Q: The target is a pyrin domain-containing protein from Percomorphaceae.

Target sequence: MSSDPEEILLGILEDLGHEDFDNFQWYLWHDRVLEGFKSIPKSKLEGLDRKNTVDEMIQAYSIHTLKVTKMVLEKMKMMGLWEKHEKKIPKPEGKSWKHENLMMF

Starting nanobody, numbered sequentially along its chain: QVQLVESGGGLVQPGGSLRLSCAASGFTIGFYHMYWVRQAPGKGPEWLSHMYALVDATKYTDSVKGRFTISRDNAKNTLYLQMNSLKPDDTAVYYCVASSWRDRDRLYWGQGTQVTVSS

A model of the two together, with the target as the first chain:
């Protein structure tokens, strides 16, 4: 069953321990870590909880928010966490689900 | 400050097509869950289609699946409903509706646009 993309992202961040969540935010504010995407300034992210971090990512990345999430988890060597949640992502109606369709977000 | 303004309704013959537009202001359309809802005289609202926030995913009710297509243009901050193969039963006021993930009980409604399918 599909979940809303915002809740999928929140679930991912809630599965991160405190140190891993800090590292996740570190990747978001460092330039050139996320190829093709602008960093979010440290001043907007430091001290934020997980739910407000979701809001900042939505504002910065819009329809690419889950793609950026995947990219950060890849850098952190935590693709198992991504794979745990990715099957909940809503699919376009009438299209078969493919693992690689996440690249289209 | 959030506003949704529908347009493109009118009188059309059965079998015809119309394209409804919903211009959004005060928020970025891709951040919100967007819907088309219609209400025919004497009936309750019918939720026709859902465009998910953040992803390229949509849902349709059975009565319009295959005939109607929801889409959005992020550059114009506009939601669309392409309506094909229109039937007299499609006659209704059509509304654009938005909801956010943080407050799903709060819905933002447009004013509606009348669609009349008649010979």

A: All structures, gains, losses and ties here are computed estimates, not measurements.

Q: Does Thr28Asn/Ser100Arg damage the binder's interface with the target?

A: No, it likely benefits binding, and both swaps are kept. The pose shifts, and CDR3's Arg100 forms a salt bridge with target Asp55, where serine had no stable partner. Position 28 in CDR1 makes no lasting contact either way. The charge pair plausibly helps, though neither swap is tested alone.

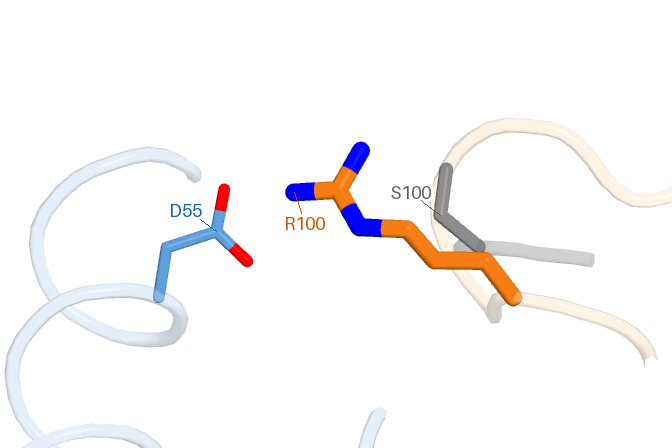
Ser100Arg with target Asp55, showing the old side chain in gray, the new in orange and the target in blue. These views use one predicted model apiece and draw its polar contacts as dashes; the text goes by what most predictions agree on, which may be fewer bonds.

Q: Does the Phe31Tyr variant bind less or more avidly than the best design so far?

A: More avidly, by prediction, so it carries forward. Both rings, in CDR1, rest against target Ile58, Gln59 and Ser62. Tyrosine adds a hydrogen bond to the Gln59 backbone, which may explain the gain.

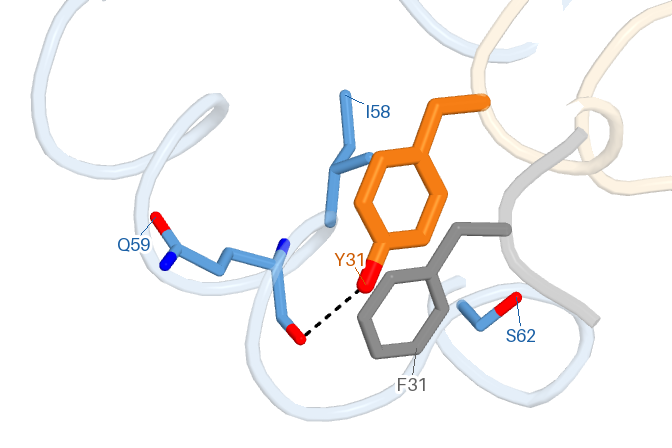
Phe31Tyr with target Ile58, Gln59 and Ser62.

Q: After Asp56Phe, does the binder attach better?

A: No, it is predicted to attach less well, so Asp56 stays. This CDR2 aspartate only grazes target Pro92, whereas phenylalanine meets target Ile63 and Met104 in a shifted pose. Binder Lys65 also gains a salt bridge to target Glu93. These added contacts leave the decline unexplained.

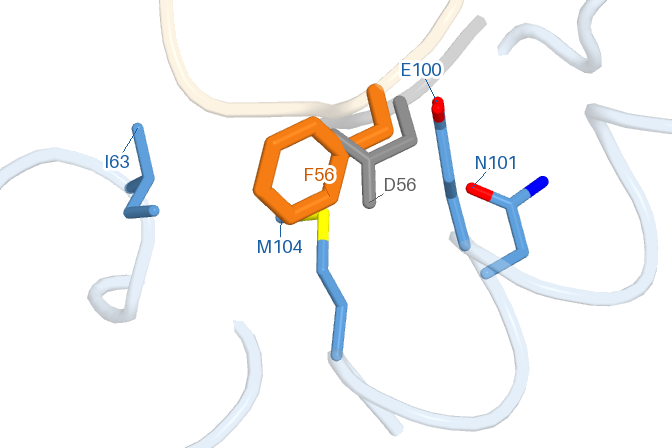
Asp56Phe with target Ile63 and Met104.

Q: Does Tyr31Ile harm the interface?

A: No, binding likely improves, and isoleucine is adopted. It keeps target Ile58 and Ser62 but gives up Gln59. The pose shifts, letting binder Asn28 hydrogen-bond to target Ser62, although binder Arg102 nears the similarly charged target Lys51. The smaller side chain may let CDR1 settle more favorably.

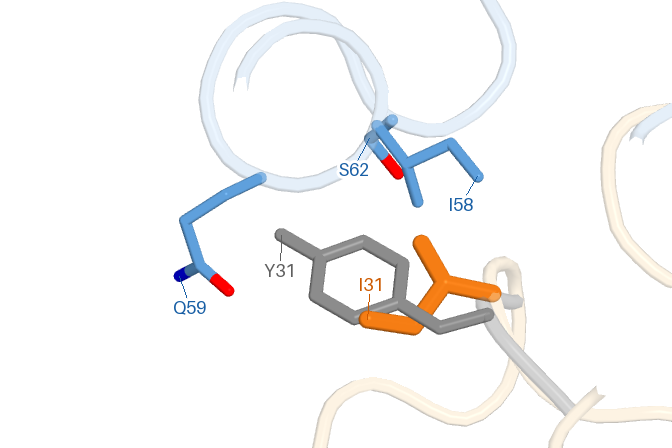
Tyr31Ile with target Ile58, Gln59 and Ser62.

Q: Is binding less or more avid with Asn28Leu/Leu54Met?

A: Less avid in the prediction, so both are dropped. Leu28 cannot make asparagine's hydrogen bond and merely brushes target Ser62. Met54 in CDR2 retains leucine's contacts with target Pro5, Glu6 and Ile58. The shifted binder gains contact with target Trp97 and His99, but its Arg100 and Trp101 lose their bonds to target Asp55. Those polar losses may be the cost, and either swap could be responsible.

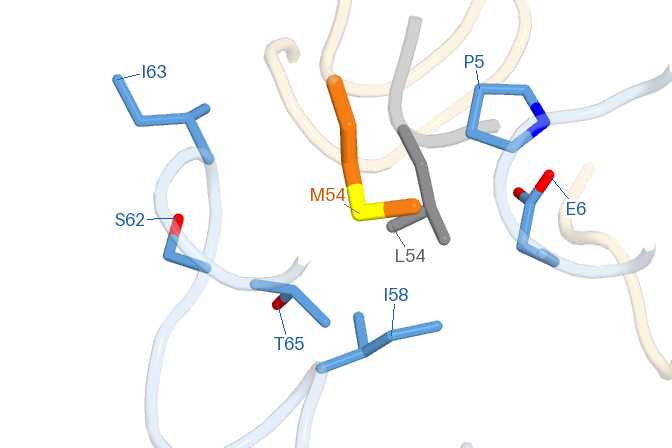
Leu54Met with target Pro5, Glu6 and Ile58.

Q: Does Arg102His make the binder attach better?

A: No, modelled attachment is far weaker, and Arg102 remains in CDR3. Arginine makes a salt bridge to target Asp55 and a hydrogen bond to target Asn52. Histidine replaces these with a hydrogen bond to Asp55, and binder Arg100 loses its bridge too. Shorter and mostly neutral, histidine seems a poorer partner for that carboxylate.

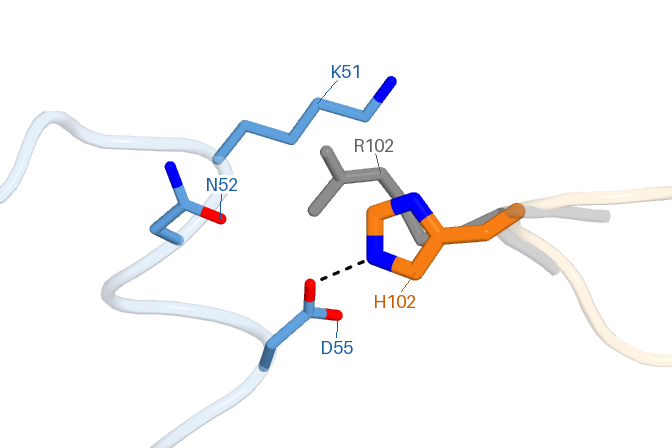
Arg102His with target Lys51, Asn52 and Asp55.

Q: Does the interface suffer with Ile31Asn/Lys59Asn?

A: No, binding likely benefits, making this the best design so far. Asn31 keeps isoleucine's contacts and adds a hydrogen bond to target Ser62. In CDR2, Asn59 lies against target Trp97, where lysine had no settled contact. As the pose shifts, binder Tyr35 and Trp47 also reach Trp97, and binder Arg102 escapes the like charge of target Lys51, though some packing elsewhere is lost. The credit cannot be divided between the swaps.

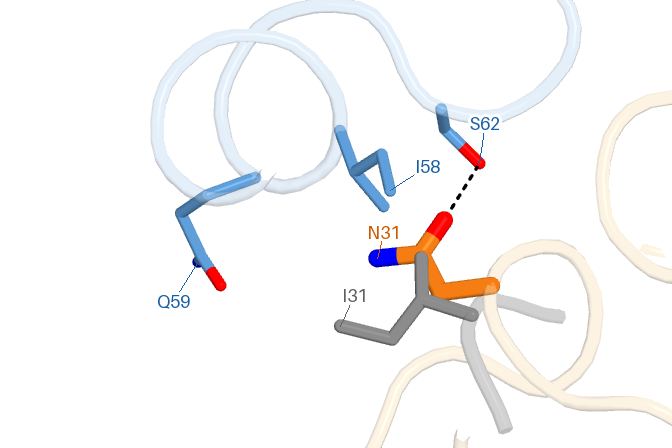
Ile31Asn with target Ile58, Gln59 and Ser62.

Q: Does the Trp101Tyr variant bind less or more avidly?

A: Less avidly, as computed, so tryptophan stays. In CDR3 it spans target Glu6, Glu7, Leu10, Lys51, Val54 and Asp55. Tyrosine preserves the hydrogen bond to Asp55 but packs against only target Glu6 and Ile58. Its single ring probably covers too little of this helical surface.

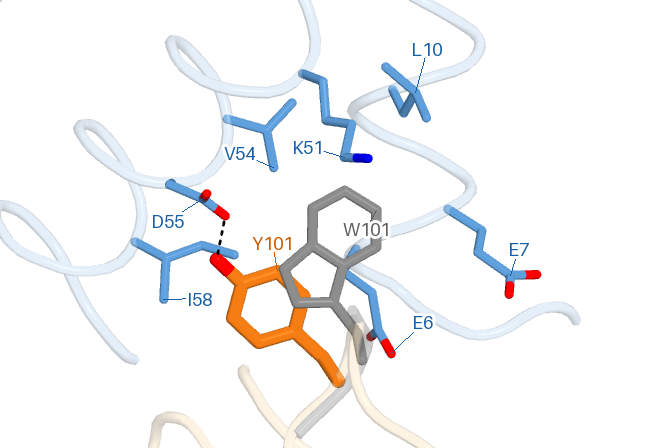
Trp101Tyr with target Glu6, Leu10, Lys51, Val54, Asp55 and Ile58.

Q: Is attachment better after Tyr52Trp/Leu54Phe?

A: No, it is predicted to be far worse, and neither swap is kept. In CDR2, Tyr52 normally meets target Pro90, while Leu54 sits among target Pro5, Glu6, Ile58 and Ser62. The variant cannot be placed reliably, so crowding by the larger rings is only a guess.

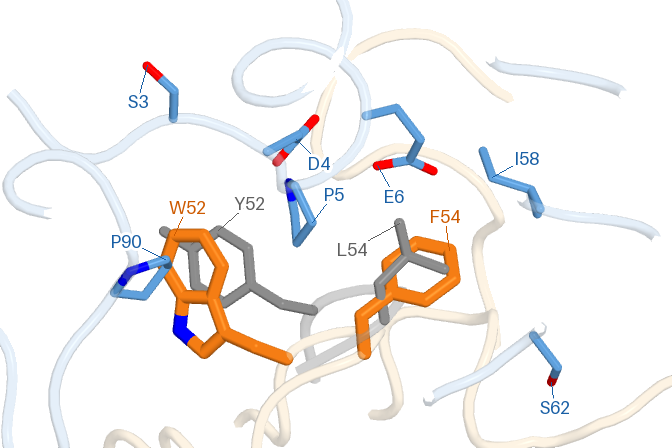
Tyr52Trp/Leu54Phe with target Pro5, Glu6, Ile58, Ser62 and Pro90.

Q: Does Val55Ile damage the interface?

A: No, binding likely holds about level, and valine stays. Both CDR2 side chains touch target Pro5, and isoleucine also reaches target Pro90. Binder Tyr60 loses a backbone hydrogen bond to target Lys95, perhaps offsetting the extra packing.

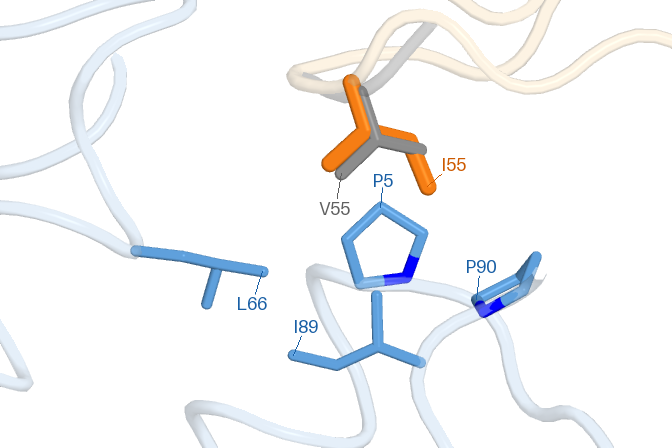
Val55Ile with target Pro5 and Pro90.

Q: Does Asn59Met make binding less or more avid?

A: Much less avid, by prediction, so Asn59 is retained. Either residue contacts target Trp97, but binder Arg102 loses its hydrogen bond to target Asn52. That change hardly explains so large a drop.

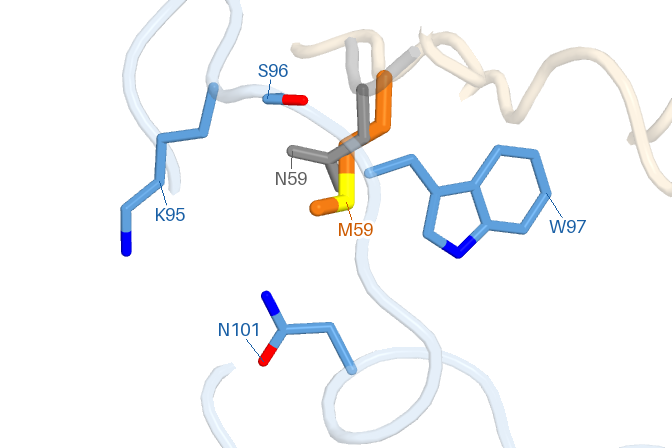
Asn59Met with target Lys95, Ser96 and Trp97.

Q: With Leu54Ile, does the binder attach better than before?

A: No, it is expected to attach far less well, and leucine stays. Isoleucine trades target Glu6 for Thr65, and binder Arg102 stops packing against target Lys51. Since the two side chains are equal in size, branching nearer the backbone may spoil the fit.

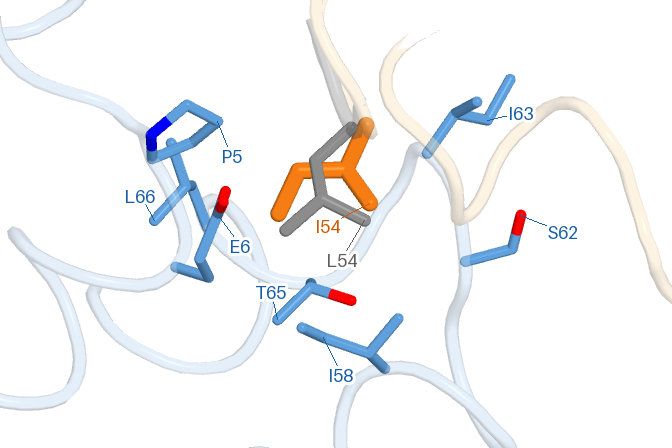
Leu54Ile with target Pro5, Glu6, Ile58, Ser62 and Thr65.

Q: Is Tyr35His harmful to the interface?

A: Yes, binding likely suffers, so the swap is discarded. Tyr35 in CDR1 lies against target Trp97 and His99, while histidine finds no consistent partner. Binder Tyr60 also loses a backbone bond to target Trp97, and binder Arg104 its salt bridge to target Asp4. The larger ring may help hold this target loop in place.

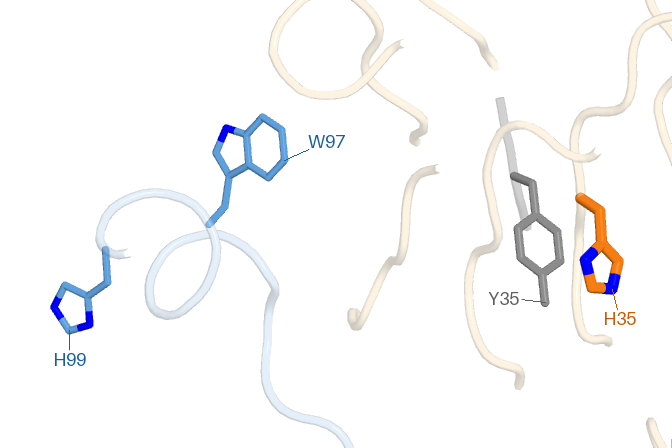
Tyr35His with target Trp97 and His99.

Q: Does the His33Phe variant bind less or more avidly?

A: Far less avidly in the prediction, so His33 remains. This CDR1 histidine contacts target Asp4 and hydrogen-bonds to target Glu6. Phenylalanine cannot make that bond, a possible cause, but the variant's modelled position is too uncertain to assign contacts.

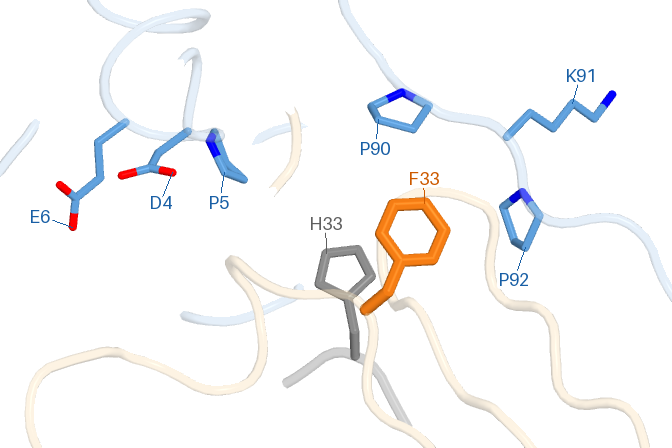
His33Phe with target Asp4, Pro5 and Glu6.

Q: Does Tyr52Leu/Leu107Val improve attachment?

A: No, predicted attachment falls sharply, and the pair is rejected. Leu52 still touches target Pro90, and position 107 in CDR3 has no stable contact before or after. The pose shifts, moving binder His33's hydrogen bond from target Glu6 to Asp4 and separating binder Trp47 from target Trp97. This rearrangement may be costly despite some new contacts.

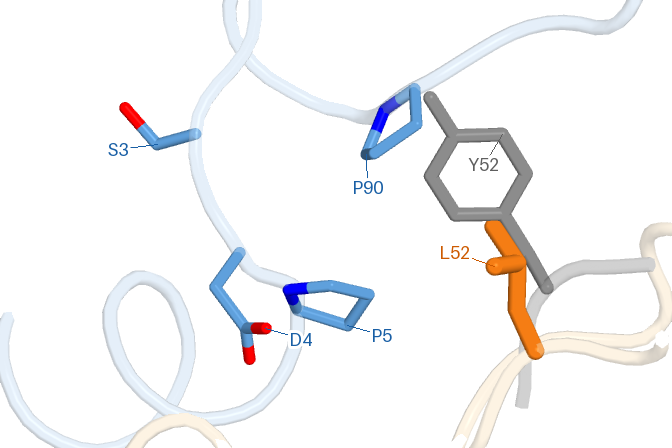
Tyr52Leu with target Asp4, Pro5 and Pro90.

Q: Does Leu107Val alone damage the interface?

A: Yes, binding likely suffers, so Leu107 stays. Valine skims target Met103 and Phe105, and binder Tyr60 loses its backbone bond to target Lys95, hinting at an indirect effect. The decline is smaller than the pair's, suggesting that Tyr52Leu adds harm of its own.

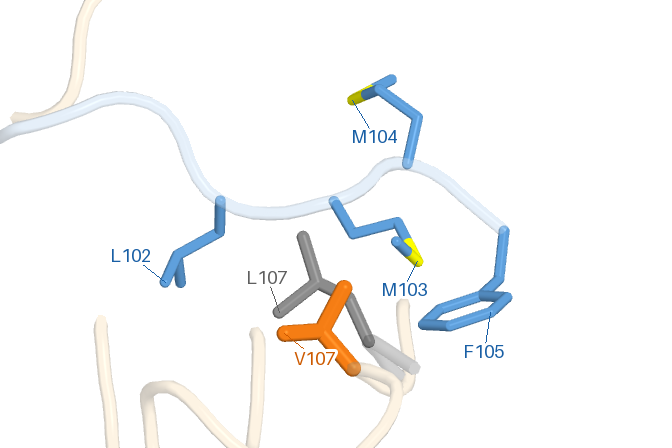
Leu107Val with target Met103 and Phe105.

Q: Which design is best overall?

A: The one carrying Thr28Asn/Phe31Asn/Lys59Asn/Ser100Arg. It is predicted to bind far better than the start, with a confidently modelled interface.

Its sequence: QVQLVESGGGLVQPGGSLRLSCAASGFNIGNYHMYWVRQAPGKGPEWLSHMYALVDATNYTDSVKGRFTISRDNAKNTLYLQMNSLKPDDTAVYYCVASRWRDRDRLYWGQGTQVTVSS

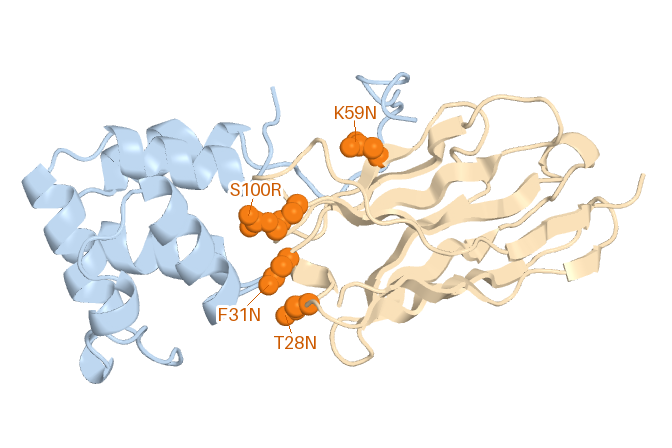
The final complex, with the target pale blue, the binder pale orange and side chains that differ from the start as orange spheres.

Q: What does this target want from a binder?

A: The predictions favor binder arginines facing its acidic residues: 100 and 102 at target Asp55, and 104 at target Asp4 and Glu7. They favor hydrogen-bonding side chains at binder 28 and 31 for target Ser62, and histidine at 33 for target Glu6.

For packing, they favor the binder's broad Trp101 and its Leu54 against the helices, Tyr52 against target Pro90, and binder Tyr35, Trp47 and Asn59 around target Trp97. Binder position 55 accepts valine or isoleucine.

They disfavor losing the binder's charge at 102, smaller rings at 35 or 101, phenylalanine at 33 or 56, and methionine at 59. Even the conservative Leu54Ile and Leu107Val are predicted to weaken binding.